Designing a minibinder against a HypC/HybG/HupF family hydrogenase formation chaperone

The target, from a Chloroflexota bacterium: MCRAEPREVLQLDDGRAQVLYDGEPRWVAANGMPALVPGDYVVVYAGEAIELMDRDEAEDILRFNAQLEQMLEEAST

The starting binder, 71 residues long: SEELDEITEELREQLEIVDETFLILVLLIREAAKTSEEAAEELRKEAYETHKKGAEALISALEIVIEAKRQ

This is the structural model for those sequences.
Amino acid sequence: MCRAEPREVLQLDDGRAQVLYDGEPRWVAANGMPALVPGDYVVVYAGEAIELMDRDEAEDILRFNAQLEQMLEEAST
Amino acid sequence: SEELDEITEELREQLEIVDETFLILVLLIREAAKTSEEAAEELRKEAYETHKKGAEALISALEIVIEAKRQ
Repeated sequence: MCRAEPREVLQLDDGRAQVLYDGEPRWVAANGMPALVPGDYVVVYAGEAIELMDRDEAEDILRFNAQLEQMLEEAST
Repeated sequence: SEELDEITEELREQLEIVDETFLILVLLIREAAKTSEEAAEELRKEAYETHKKGAEALISALEIVIEAKRQ
């Protein structure tokens, strides 16, 4: 199941944004967000960047999620 | 122990709910922005804070499970 979390914007091209999606670059629609720049964080839904998130908050969410996945794995052994 | 394994699976289910709640709140930001940018900004803050609180609670619970399994 894809985790609902912010994705870092790597580059932009003609109404699309390339984001890091589970460690891999992927292109998503970004027509509604013309002010995006590399380094911004966005939530992606249905192949579209739908909301910009504050960088510090996005990084916190990513750290929490990574920690939770590691702890769930440890608790399962 | 089977009890600790069952608790772990329940916590995994709770993490799914935290993730779903975050996405729902983010989707509501778009709808709120149609009427009020102030409401949209409050939802942005709520989406982050709600995820943080849920994650912190799950981390605390998992610490207990992990410690219990070591004993």

The site combined a target strand surface (V43, Y45, I50, E51) and neighboring loop residues (A4, M53) with a helical stretch displaying I61, F64, L68, M71, L72 and A75. The binder laid two helices across it. All structures and effects on binding described here were computational predictions, not measurements. Each round changed the parent sequence, meaning the best binder up to that point.

Round 1. Changing D to S at position 19 was computed to be neutral. Both side chains only grazed target R3 and A4 from the binder's first helix, so there was apparently little to lose.

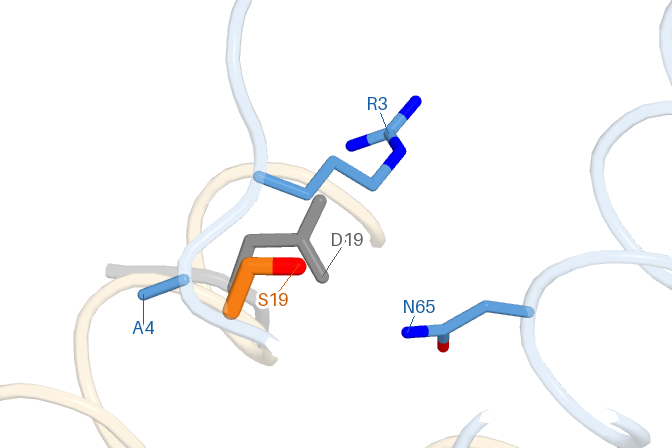
D to S at position 19 near target R3, A4 and N65, with the old side chain gray, the new one orange and target residues blue. Only one of the repeated predictions is pictured each time, with dashes for its possible hydrogen bonds; the description keeps to bonds found in a majority of the models.

Round 2. Together, I to Y at position 66, K to T at 69 and R to N at 70 were computed to be strongly unfavorable. In the parent's second helix, I66 packed against target M71, E74 and A75, K69 hydrogen-bonded to the A75 backbone, and R70 paired with E74. The variant could not be placed reliably, and no single change could be blamed.

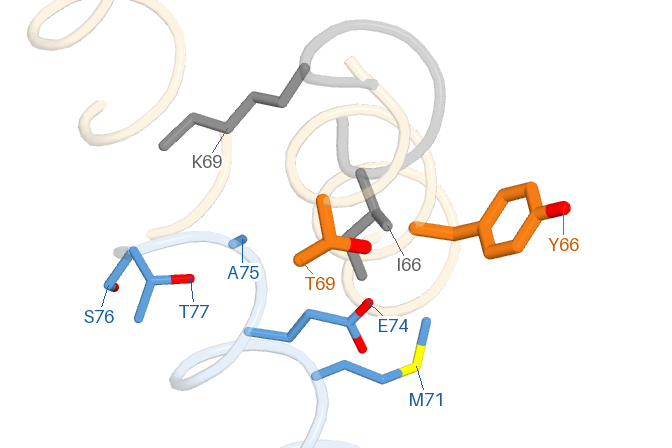
I to Y at position 66 and K to T at 69, overlaid on the parent pose near target M71, E74 and A75.

Round 3. L to F at position 15 was computed to be favorable and entered the parent sequence. The leucine had reached only target L68, whereas the ring also met R3, N65, E69 and L72. Binder D19 gained a hydrogen bond to the target's A4 backbone, and binder L58 now packed against L68. Fuller packing probably helped in this background.

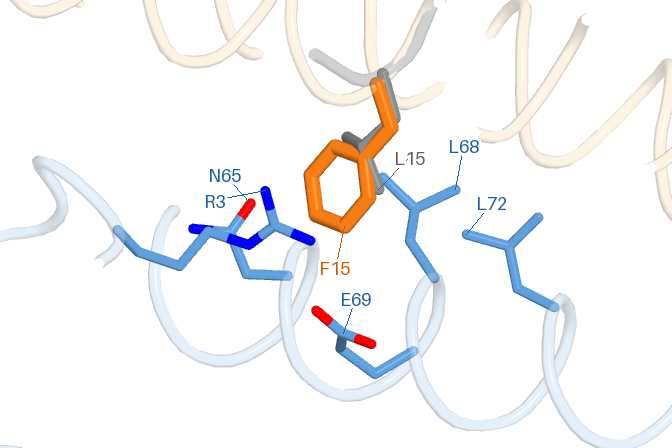
L to F at position 15 among target R3, N65, L68, E69 and L72.

Round 4. The combination of E to H at position 9, R to H at 12 and E to R at 63 was computed to be very unfavorable. Binder E9 had skimmed target S76, R12 had contacted L72 and hydrogen-bonded to S76, and E63 had rested on M71. With no dependable pose for the variant, the cause remained unclear.

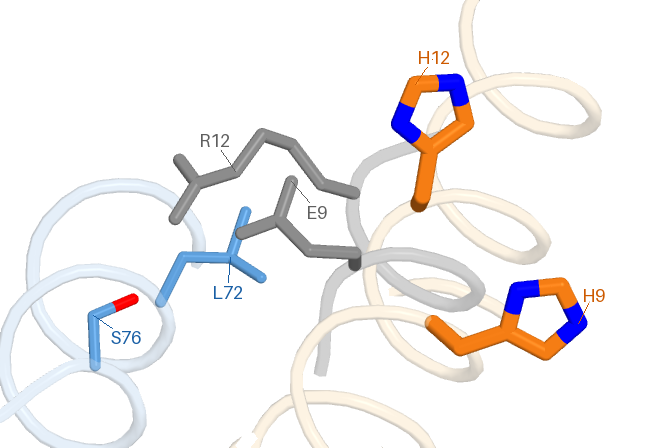
R to H at position 12 and E to H at 9, overlaid on the parent pose near target L72 and S76.

Round 5. Changing E to D at position 16, A to V at 55 and V to L at 65 was computed to be highly unfavorable. Binder E16 had formed a salt bridge with target R3, A55 had sat against F64, and V65 had brushed A75. A shortened acid or crowding at F64 might have been responsible, but the variant's pose was too uncertain to tell.

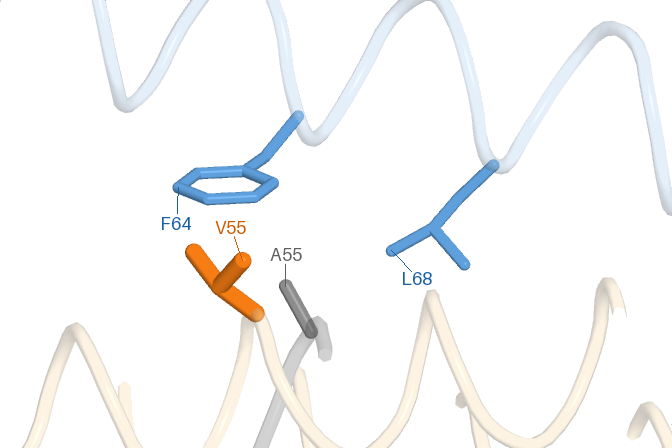
A to V at position 55, overlaid on the parent pose beside target F64 and L68.

Round 6. On its own, I to N at position 29 was computed to be strongly unfavorable. The isoleucine had packed against target E51; the asparagine made no stable contact, and the binder docked differently. A polar amide may have been a poor fit at this spot on the first helix.

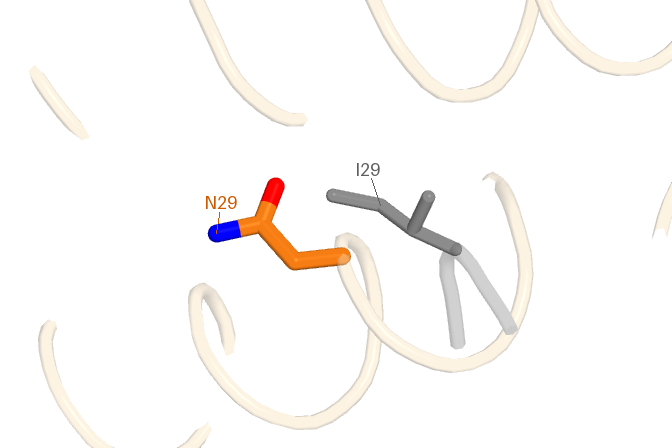
I to N at position 29, with the parent overlaid on the new pose and no target residue near enough to draw.

Round 7. D to N at position 19, I to A at 29 and Y to A at 48 were jointly computed to be favorable, and all were carried forward. Binder N19 stayed against target R3 but hydrogen-bonded to N65 instead of the A4 backbone. A29 hardly reached target E51, against which binder R44 now packed. A48 kept the tyrosine's contact with target E57 but not those with D60 and I61, and binder L27 left target Y45. Smaller side chains may have let the helices settle better, though no change could be credited alone.

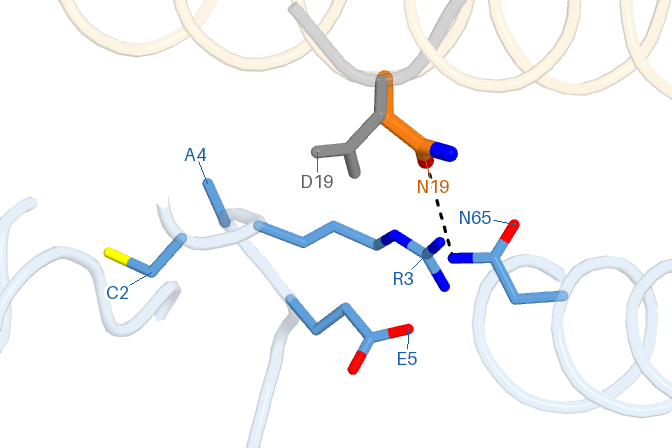
D to N at position 19 near target R3, A4 and N65.

Round 8. R to D at position 12 was computed to make no appreciable difference. The aspartate still packed against target L72 but lacked the hydrogen bond to S76, suggesting that neither that bond nor the positive charge mattered much.

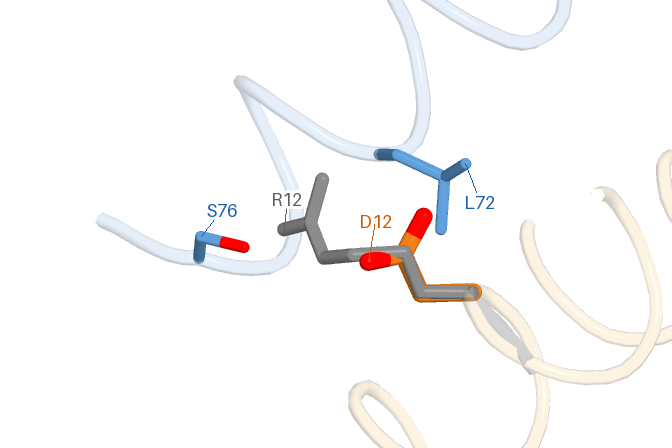
R to D at position 12 beside target L72 and S76.

Round 9. With E to T at position 63, I to A at 64 and K to R at 69, the computed effect was neutral. Position 63 remained at the fringe of target M71, position 64 had no lasting target contact, and arginine reproduced the lysine's packing and backbone hydrogen bond at target A75.

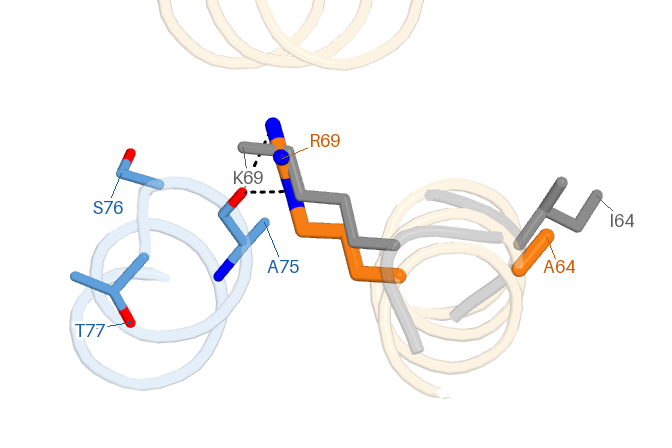
K to R at position 69 and I to A at 64, with target A75, S76 and T77.

Round 10. E to D at position 56, E to K at 63 and K to Y at 69 were computed to leave binding about the same. The shorter D56 pulled back from target F64, K63 only brushed M71, and Y69 lay against A75 without the hydrogen bond. Binder L58 also lost target L68. These contacts seemed dispensable.

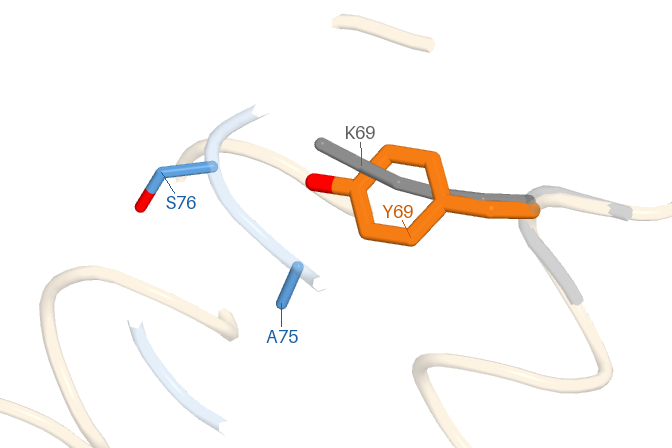
K to Y at position 69 next to target A75 and S76.

Round 11. Reverting F to L at position 15 was computed to be neutral, and the parent kept its phenylalanine. The leucine touched only target L68, giving up R3, N65, E69 and L72. The contacts did not explain why this cost so little; perhaps the changes from round 7 had made the ring less necessary.

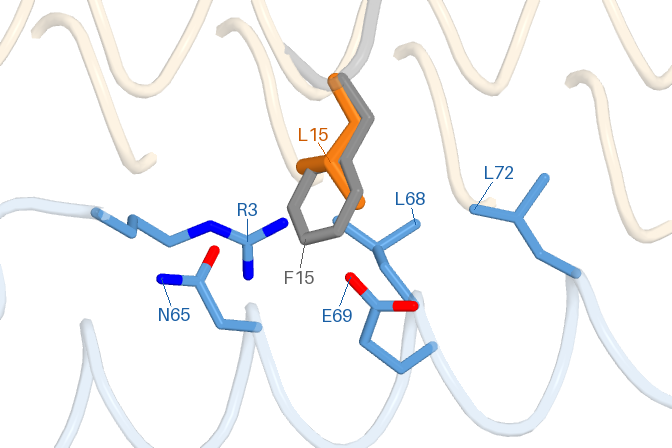
F to L at position 15 among target R3, N65, L68, E69 and L72.

Round 12. F to G at position 22 was computed to be severely unfavorable. The ring had covered target A4, V43, M53 and I61, while glycine scarcely reached A4. Binder L27 regained target Y45, but V26 and L27 both lost I50, and R30 lost its salt bridge to E48. Removing the ring probably emptied a central hydrophobic patch, and glycine may also have loosened the helix.

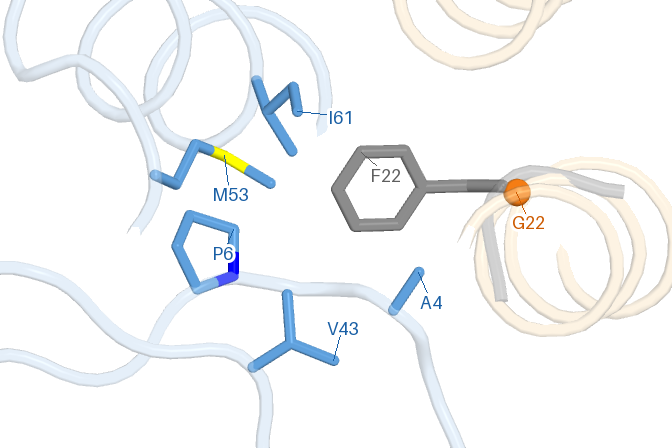
F to G at position 22 facing target A4, V43, M53 and I61.

Round 13. For R to A at position 12, the computed effect was negligible. Even alanine maintained contact with target L72, and the hydrogen bond to S76 again appeared expendable.

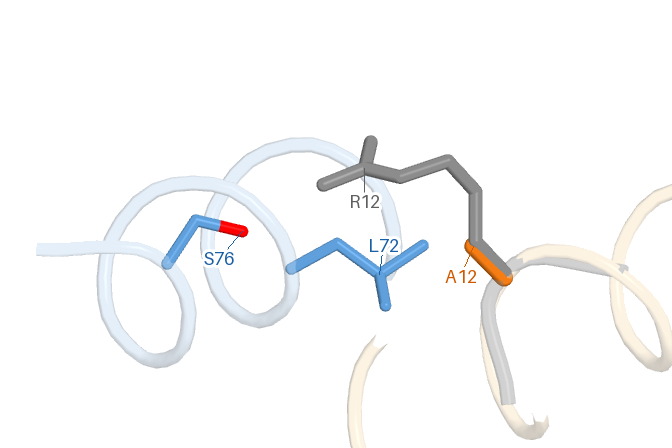
R to A at position 12 beside target L72 and S76.

Round 14. R to W at position 12, E to W at 20 and L to W at 23 were together computed to be strongly unfavorable. W12 kept target L72 and S76 and added E73, W20 made no firm contact, and W23 met A4 and Y45 as leucine had. Elsewhere, binder T8 gained target S76 and F22 gained P6, but F15 lost E69 and V26 lost I50. The combined bulk may have shifted the first helix.

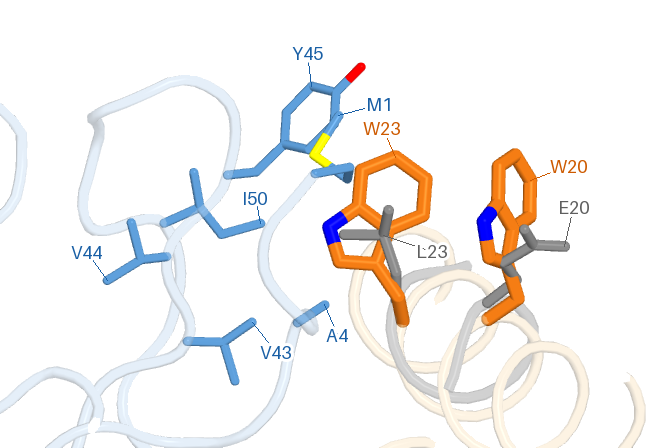
L to W at position 23 and E to W at 20 near target A4, V43, Y45 and I50.

Round 15. The set of L to I at position 25, K to R at 45 and K to R at 69 was computed to be very unfavorable. None of the new side chains held a target contact, whereas K45 had grazed target E57 and K69 had bonded to A75. Since R69 was tolerated in round 9, suspicion fell on the other changes or the combination. Beta-branched isoleucine could have disturbed the binder's own helix packing.

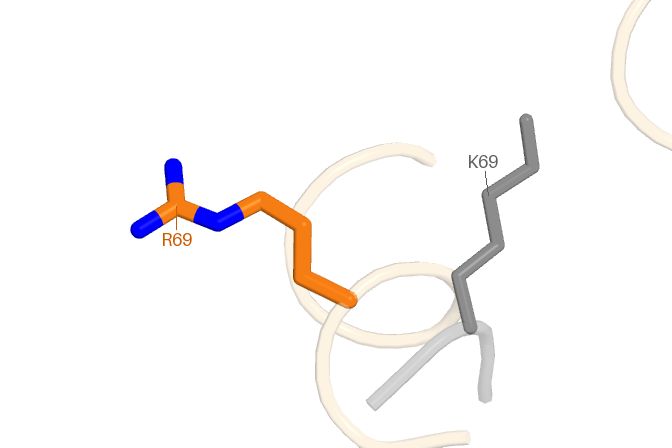
K to R at position 69, with the parent overlaid on the new pose and no target residue near enough to draw.

Round 16. Changing F to Y at position 22 was computed to be unfavorable, though less so than glycine. Tyrosine retained target V43, M53 and I61 but traded A4 for P6, and binder V26 lost target I50. The hydroxyl probably fitted poorly in this nonpolar patch.

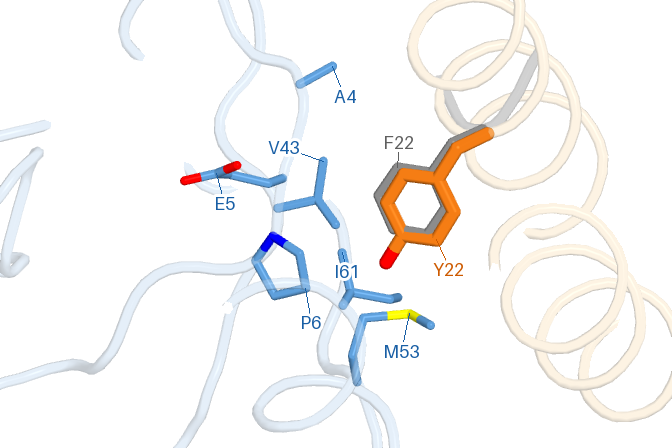
F to Y at position 22 among target A4, P6, V43, M53 and I61.

Round 17. R to K at position 30, E to K at 38 and K to R at 69 were computed to be neutral overall. K30 still packed against target I50, and a hydrogen bond to that residue's backbone perhaps made up for the lost salt bridge to E48. Position 38 stayed clear of the target, and R69 preserved the contacts with A75.

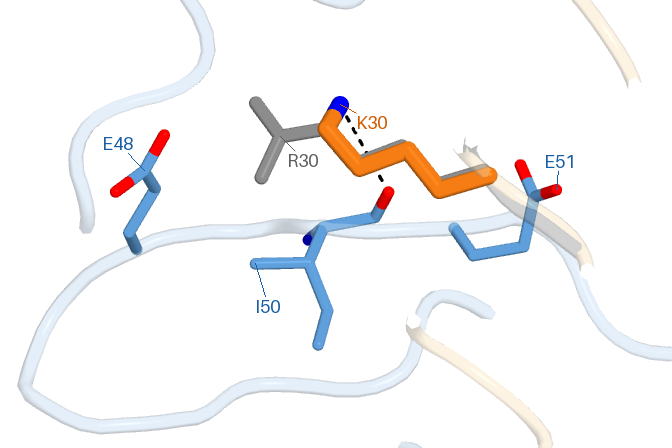
R to K at position 30 near target E48, I50 and E51.

The best design was the parent sequence from round 7: SEELDEITEELREQFEIVNETFLILVLLAREAAKTSEEAAEELRKEAAETHKKGAEALISALEIVIEAKRQ

It carried L to F at position 15, D to N at 19, I to A at 29 and Y to A at 48. Its interface was confidently modelled and predicted to be far better than the starting one.

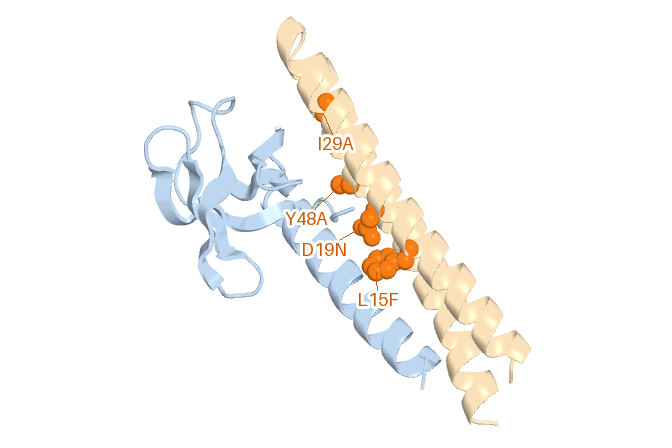
The final complex, with the target pale blue, the binder pale orange and side chains that differ from the start as orange spheres.

The predictions favored phenylalanine at binder position 22, against target A4, V43, M53 and I61. Around it, nonpolar L23, V26 and L27 covered the target strands, while A55, I59, L62 and I66 followed the target helix from F64 to A75, although none of these was tested alone. Position 15 suited a hydrophobe on target L68, with phenylalanine's advantage depending on background. N19, A29 and A48 were favored as a group. At the edges, binder R30 or K30 lay against target I50, and R44 and R70 paired with target E51 and E74. Positions 12, 63 and 69 accepted varied side chains.

The predictions argued against glycine or tyrosine at position 22, asparagine at 29, several tryptophans together on the first helix, and replacing I66, K69 and R70 at once. Extra contacts alone did not ensure better predicted binding.